Client: The target is 2-dehydro-3-deoxy-6-phosphogalactonate aldolase, an enzyme of galactonate breakdown. The site lies mostly on loops and mixes hydrophobic with charged side chains.

Target sequence: MNETQRKTLDEALETLPLVAILRGIRPEEVEDVCDALVGAGFRMIEIPLNSPRPWESIERAVAHCPASVLIGAGTVLEAADAERLERLGAPLMVTPNTDPEVIRAGVDHGLAPMIGCMTPSEALAAARSGARALKLFPAARLGTGYFKDISAILPEALPVLAVGGIERSNMAEWHAVGVRGFGFGSNLYKPGRDAAEIAEIAADLVAEWRRLEGGEG

Starting minibinder, 68 residues: HSYASAYLYAILDDMEEDLLESEDNEEGLAYVYEARRRLDAYEASENFEYGKDKARVYALLAAADFYF

This is the structural model for those sequences.
């Protein structure tokens, strides 16, 4: 990740820490879906590697999106994929789990590891391995009470994003317990969803985040 | 660790219950059942295969979560 991308990432995580998860996207949808998301204000987009032809989709997203938007892969299970992400200029490496070998590979290739964790032990291992952010997954089924209980042992400097079952209506309760961002899956993107509908949902999510940060509704 | 597996089993049970009450649940249930199968293998098996099955359980959870 070059210095411009690093500054872009730091700014995105500070001001609008919202990740679009485009599970199942086909390469032919990429530009229109990314335009809908970027037009609404999203700055972080991940394409899960269990999607059709995922490397083609990632490459198209990187080529199409402005420099102010960071692209990455999700469902990264293999350390070898870190090198490919680096070559493609896709600096976000999002995982469902905590694997120190994969995390360190991401760090070694200058990526930003955004690491799926469920337990305090996983979160601490992710931090020690060089994670840039933690992803609490599956957030809604674990509940805000669970996060509140474990948050005291988590590294204060490391932002936690709530992922799994998050939509506009429950963002406030997660924000109240100290979550510092969100990942959105099927509530935002499903294969074949109309780009105009994606844009409307994305705009509502951005507006809710800004309301929560500004104290105005 | 056994605490992580206990949470994963509870989450998979919860997802299964919700999917069984919905229509067009076949694909989501397939992910849940495969995740359970791999978690069982993780709990029963030897160390190297354990690691891979656990990582796949989390990936299958993410795929199943897509149906909610």
């Amino acid at each position: 990740m070059n210095e411009t991308q690093r500054k872009t990432l730091d700014e995105a995580l500070e001001t609008l820490p919202l990740v679009a998860i485009l599970r199942g996207i086909r390469p032919e949808e990429v530009e229109d879906v990314c335009d809908a998301l970027v037009g609404a204000g999203f700055r972080m987009i991940e394409i899960p590697l269990n999607s059709p032809r995922p490397w083609e989709s990632i490459e198209r997203a990187v080529a199409h999106c402005p420099a102010s938007v960071l692209i990455g892969a999700g469902t990264v299970l293999e350390a070898a994929d870190a090198e490919r992400l680096e070559r493609l200029g896709a600096p976000l490496m999002v995982t469902p789990n905590t694997d120190p070998e994969v995390i360190r590979a991401g760090v070694d290739h200058g990526l930003a590891p955004m690491i799926g964790c469920m337990t305090p032990s996983e979160a601490l291992a992710a931090a020690r391995s060089g994670a840039r952010a933690l992803k609490l997954f599956p957030a809604a089924r674990l509940g805000t009470g669970y996060f509140k209980d474990i948050s005291a042992i988590l590294p204060e400097a490391l932002p936690v994003l709530a992922v799994g079952g998050i939509e506009r209506s429950n963002m406030a309760e997660w924000h109240a317990v100290g979550v510092r961002g969100f990942g959105f899956g099927s509530n935002l993107y499903k294969p074949g969803r109309d780009a105009a509908e994606i844009a409307e949902i994305a705009a509502d999510l951005v507006a809710e985040w800004r309301r929560l940060e500004g104290g105005e509704g | 660790h056994s605490y992580a597996s206990a949470y994963l089993y509870a989450i998979l049970d919860d997802m299964e219950e919700d999917l069984l009450e919905s229509e067009d649940n076949e694909e989501g249930l397939a992910y849940v059942y495969e995740a359970r199968r791999r978690l069982d293998a993780y709990e029963a098996s030897e160390n190297f295969e354990y690691g891979k099955d656990k990582a796949r359980v989390y990936a299958l959870l993410a795929a199943a979560d897509f149906y909610f």

Consultant: All structures and binding outcomes here are computational estimates, and none has been measured. The binder meets the site with helices 1 and 3. Each variant is made from the best design so far, the template, and compared with it.

Client: How do the binder replacements Tyr7→His and Ala62→Arg affect the favourability of binding?

Consultant: It is predicted to drop sharply, so the template stays. Binder Tyr7 in helix 1 rests against target Met118 and Tyr146, and Ala62 in helix 3 against target Phe137. The variant cannot be placed reliably. A long, positive arginine may sit poorly near target Arg23 and Lys135, but the histidine could also be responsible.

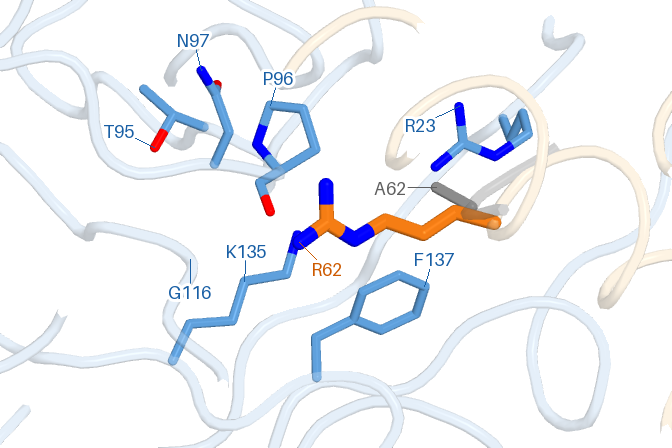
Ala62→Arg overlaid on the template's pose, with the old side chain gray, the new one orange, and target residues including Arg23, Lys135 and Phe137 blue. Here and below, any dashes link polar atoms that lie close in one sampled model; the text goes by what most predictions agree on, which may be fewer bonds.

Client: Would Asp14→Tyr with Met15→Asp help or hurt the interaction?

Consultant: Hurt, badly, in the prediction. In helix 1, binder Asp14 forms a salt bridge with target Arg141, while Met15 lies against that arginine. Moving the acid along by one residue and adding a ring may disrupt this arrangement, though no dependable structure emerges to show it.

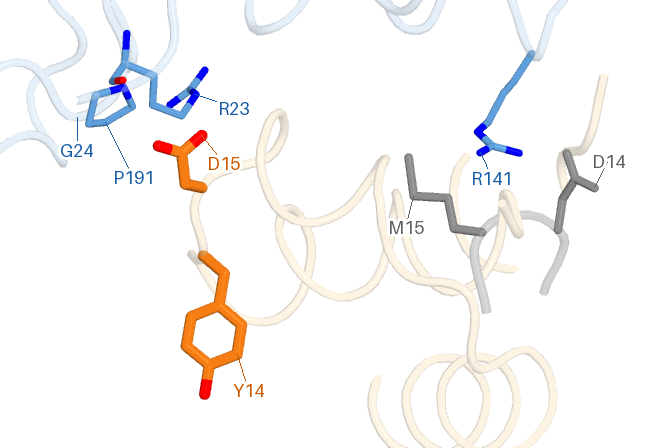
Asp14→Tyr and Met15→Asp overlaid on the template's pose, with target Arg23, Arg141 and Pro191.

Client: Do Ala55→Asn, Tyr58→Trp and Asp65→Phe bring stronger binding?

Consultant: No, predicted binding weakens greatly, and the binder's placement becomes uncertain. All three sit in helix 3. In the template, Ala55 grazes target Leu77 and Asn97, and Asp65 touches target Phe137. Tyr58 nestles against target Pro96, Asn97 and Met118 and hydrogen-bonds to Glu122. Tryptophan is bulkier and lacks the hydroxyl, which is one possible cause.

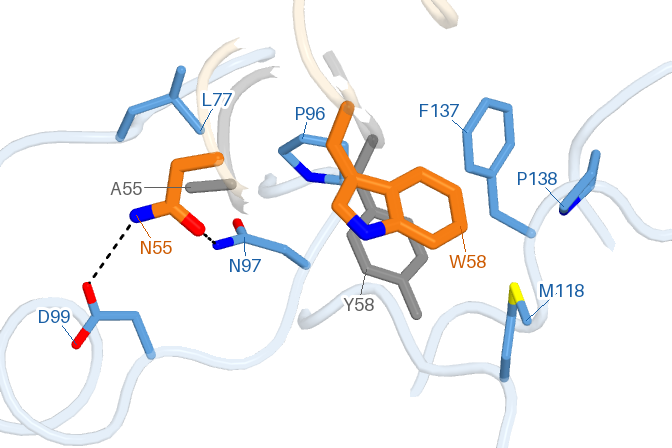
Tyr58→Trp and Ala55→Asn, with target Leu77, Pro96, Asn97 and Met118.

Client: In the model, do Met15→Arg, Ala59→Trp and Phe68→Trp tighten or loosen the complex?

Consultant: They loosen it severely, leaving no trustworthy pose. Binder Met15 and the terminal Phe68 normally lean on target Arg141, and Ala59 on target Leu77. Repulsion between arginines or crowding by either tryptophan is plausible.

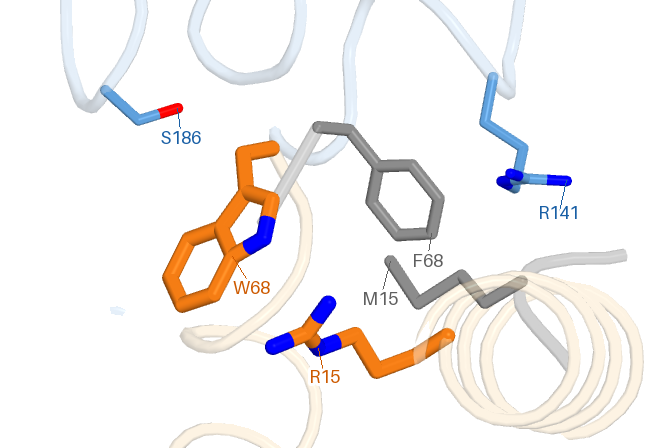
Phe68→Trp and Met15→Arg, with target Arg141 and Ser186.

Client: Is the Phe66→Tyr, Phe68→His variant an improvement or a regression?

Consultant: A predicted regression. Binder Phe66, in helix 3, contacts target Arg23, Ser186, Lys190 and Pro191. Tyrosine keeps the backbone hydrogen bond to Ser186 but loses Lys190, and binder His68 only brushes target Arg141. The reduced packing may outweigh a new salt bridge from binder Lys52 to target Glu78.

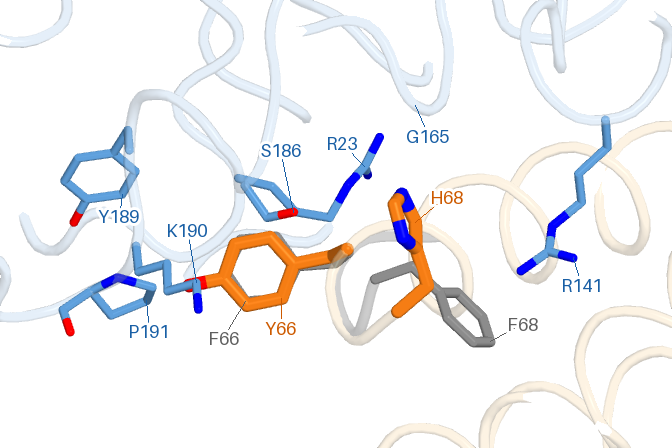
Phe66→Tyr and Phe68→His, with target Arg23, Arg141, Ser186 and Lys190.

Client: What happens to the favourability of binding with Ala55→Trp, Asp65→Val and Phe66→Trp?

Consultant: It falls steeply in the prediction, and the new contacts cannot be assigned. The tryptophans may be too large beside target Leu77 and Ser186. Valine, replacing the acid next to target Phe137, is also a mediocre helix former.

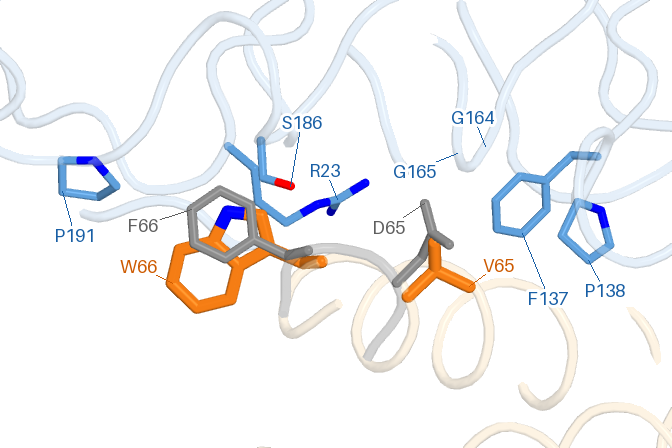
Phe66→Trp and Asp65→Val overlaid on the template's pose, with target Arg23, Phe137 and Ser186.

Client: Would Met15→Tyr with Ala62→Glu help or hurt?

Consultant: Help, according to the prediction, and this becomes the template. Binder Ala62 touches only target Phe137. Glutamate keeps that contact, reaches target Pro96, hydrogen-bonds to Thr75 and forms salt bridges with Arg23 and Lys135. Binder Tyr15 lies against target Arg141 as methionine does, while binder Asp14 loses its bridge there. Matching the target's basic pair with an acid is the likeliest benefit, though tyrosine may contribute.

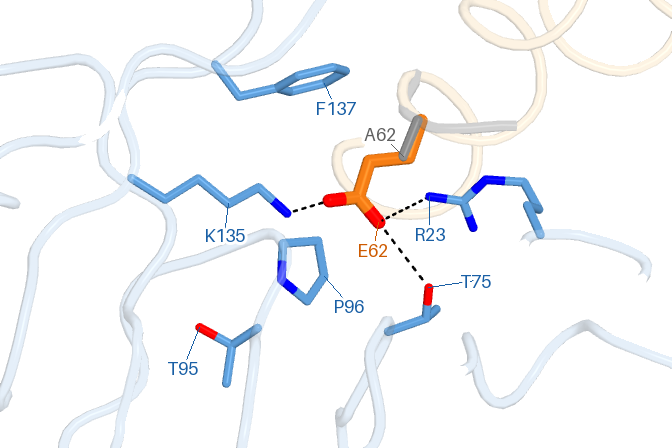
Ala62→Glu, with target Arg23, Thr75, Pro96, Lys135 and Phe137.

Client: Do Leu61→Gln and Phe66→Tyr give stronger binding than this template?

Consultant: No, computed binding is much weaker, with no reliable placement. Binder Leu61, in helix 3, covers target Phe137 and Pro138, a nonpolar surface that probably suits glutamine poorly. Tyr66 also appears in an earlier weakened variant, so it may share the blame.

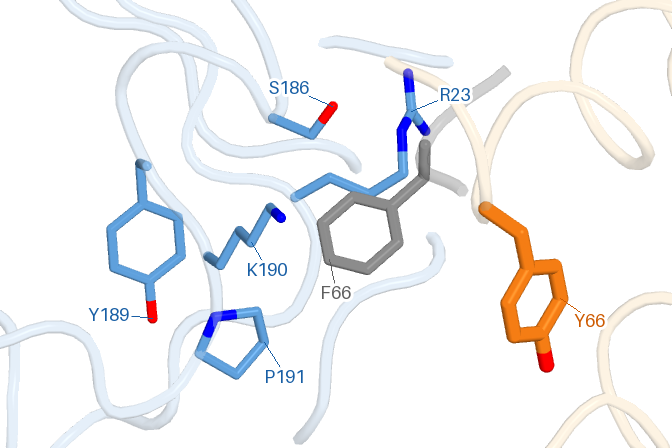
Phe66→Tyr, with target Arg23, Ser186, Lys190 and Pro191.

Client: Do Tyr15→Leu and Asp18→Gln tighten or loosen the modelled complex?

Consultant: They loosen it greatly. Both helix 1 positions face target Arg141. Leucine still touches it, but glutamine trades the salt bridge for a neutral hydrogen bond. Losing that charge or the aromatic ring may matter. However, binder Asp14 and Asp65 both gain bridges to Arg141, so the contacts do not fully explain the drop.

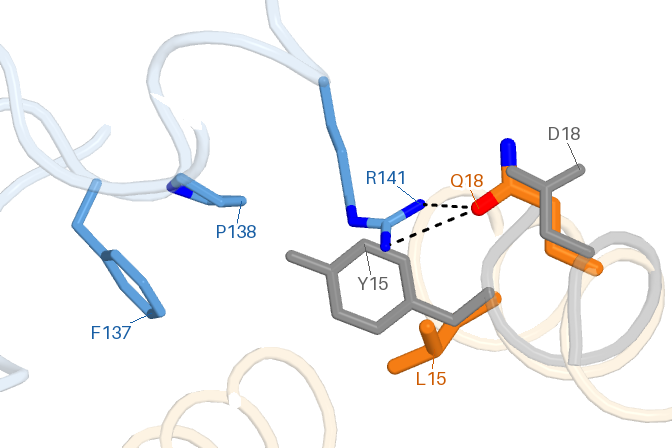
Tyr15→Leu and Asp18→Gln, with target Phe137, Pro138 and Arg141.

Client: Is the variant with Ala55→Ser, Tyr58→His and Glu62→Ala an improvement or a regression?

Consultant: A regression in predicted binding. Alanine gives up the bridges to target Arg23 and Lys135, retaining only the Phe137 contact. Histidine preserves tyrosine's packing but not its bond to target Glu122. These losses seem to outweigh a new hydrogen bond from binder Ser55 to target Asn97 and a bridge from binder Arg56 to target Glu78.

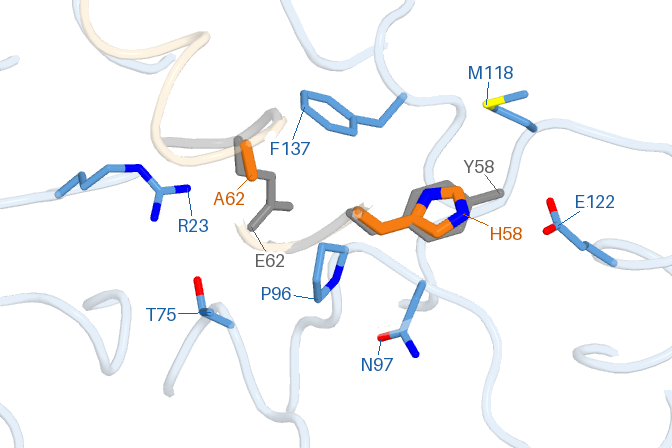
Tyr58→His and Glu62→Ala, with target Arg23, Thr75, Glu122 and Phe137.

Client: How do Asp18→Leu, Asp65→Ile and Phe66→Tyr affect the favourability of binding?

Consultant: It is computed to go far down. Binder Leu18 cannot form a salt bridge and scarcely reaches target Arg141. Ile65 still meets target Phe137, while Tyr66 swaps target Pro191 for Gly185 and bonds to the Ser186 backbone. Binder Glu62 adds packing against target Arg23, but binder Leu61 leaves target Pro138. Removing Asp18 again accompanies a large loss, which suggests its charge matters without proving it.

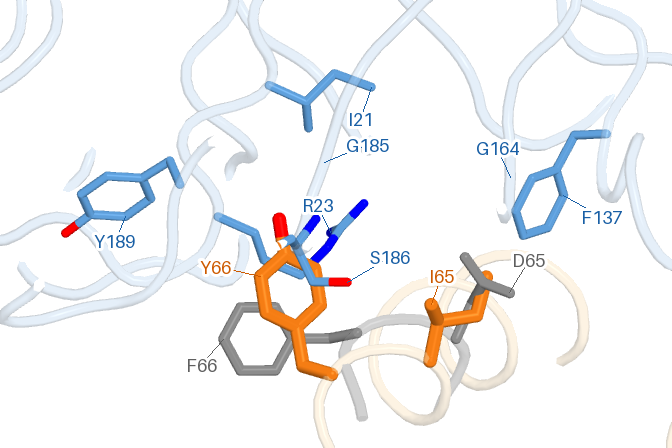
Phe66→Tyr and Asp65→Ile, with target Arg23, Phe137, Gly185 and Ser186.

Client: Would Tyr3→Glu with Gly51→His help or hurt the interaction?

Consultant: They are predicted to help, and both enter the template. These binder loop positions have no persistent target contact before or after the change, so contacts leave the gain unexplained. Longer-range electrostatics or altered loop shape are possibilities.

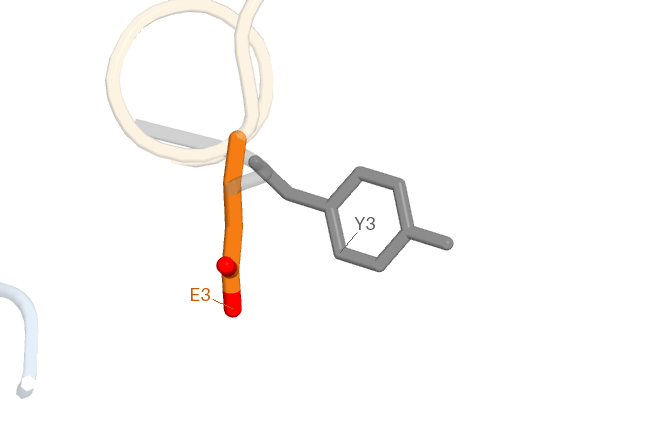
Tyr3→Glu, with no target residue near enough to draw.

Client: Do Tyr7→Ile, Asn47→Asp and Lys54→Val bring stronger binding?

Consultant: Yes, stronger binding is predicted, and all three are carried forward. Binder Ile7 keeps target Met118, a good partner for an aliphatic side chain, but gives up Tyr146. Binder Ala59 regains a contact with target Leu77 that the previous template lacks. Neither position 47, in a loop, nor 54, in helix 3, steadily touches the target in either design. A subtle repositioning may help, but no single replacement can be credited.

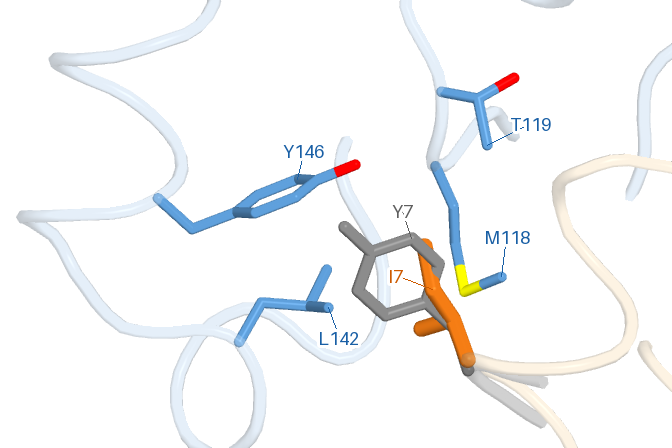
Tyr7→Ile, with target Met118, Thr119, Leu142 and Tyr146.

Client: In the model, do Glu62→Tyr and Phe68→Asp tighten or loosen the complex?

Consultant: They loosen it drastically. Binder Tyr62 still meets target Pro96 and Phe137, but the links to Arg23, Lys135 and Thr75 vanish, as does binder Ala59's contact with target Leu77. Binder Asp68 forms a bridge to target Arg141, which Phe68 only skims in this template. Binder Asp14, Tyr15 and His51 also gain contacts, with target Arg141, Pro138 and Asp99 respectively. Apparently these cannot replace the glutamate's polar network.

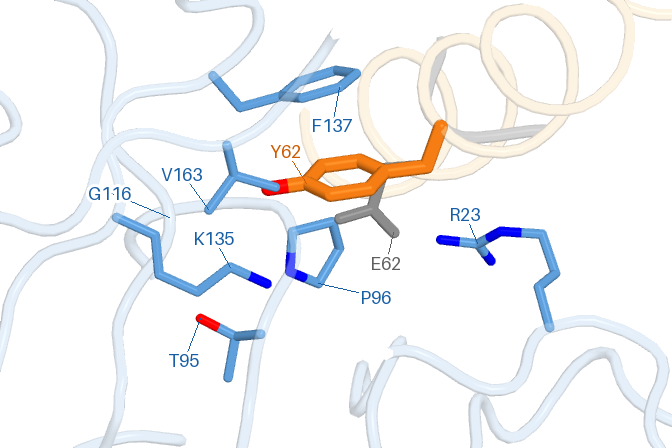
Glu62→Tyr, with target Arg23, Pro96, Lys135 and Phe137.

Client: Is the variant with Ala55→Gly, Leu61→Met and Phe66→Ser an improvement or a regression?

Consultant: Neither; predicted binding is about on par, and the template stays. Binder position 55 remains marginal, and Met61 touches target Pro138 instead of Phe137. Ser66 loses the ring's packing but keeps the backbone bond to target Ser186, and binder Ala59 leaves target Leu77. New hydrogen bonds may compensate, from binder Tyr50 to target Glu122 and from binder His51 to target Asn97 and Thr98.

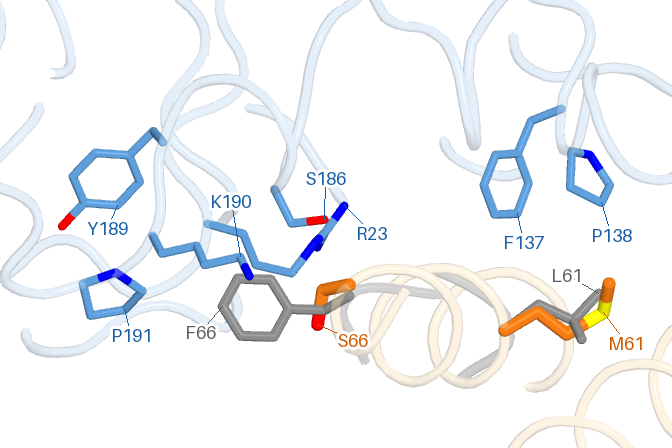
Phe66→Ser and Leu61→Met, with target Arg23, Phe137, Pro138 and Ser186.

Client: Which design is best overall?

Consultant: The one carrying Tyr3→Glu, Tyr7→Ile, Met15→Tyr, Asn47→Asp, Gly51→His, Lys54→Val and Ala62→Glu. It is predicted to bind far better than the start, with a confidently modelled interface. In this complex, binder Glu3 does hydrogen-bond to target Thr119 and Ser121, and binder Lys52 forms a bridge with target Asp99.

Final sequence: HSEASAILYAILDDYEEDLLESEDNEEGLAYVYEARRRLDAYEASEDFEYHKDVARVYALLEAADFYF

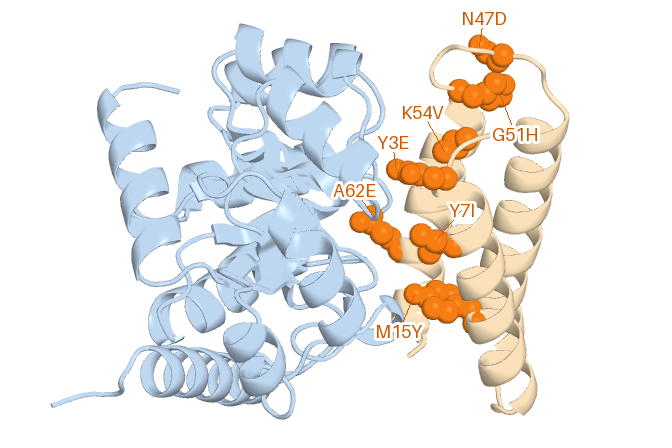
The whole final complex, with the target pale blue, the binder pale orange and side chains that differ from the start as orange spheres.

Client: What does this target want from a binder?

Consultant: The predictions most clearly favour glutamate at binder position 62, facing target Arg23, Lys135 and Thr75. They also favour an acid at 18 and tyrosine at 15 beside target Arg141, and tyrosine at 58 to combine packing with a bond to target Glu122. Nonpolar side chains complete the interface: 7 and 8 on target Met118, 11 and 61 on target Pro138 and Phe137, and a small 59 on target Leu77. At 66, phenylalanine fits, although serine with the same backbone bond is tolerated in one combination.

The predictions discourage removing the acids at 18 and 62, putting tyrosine or tryptophan at 66, and adding tryptophan elsewhere along helix 3. Extra salt bridges to target Arg141 do not rescue losses elsewhere. Since every variant combines replacements, each of these preferences remains an inference.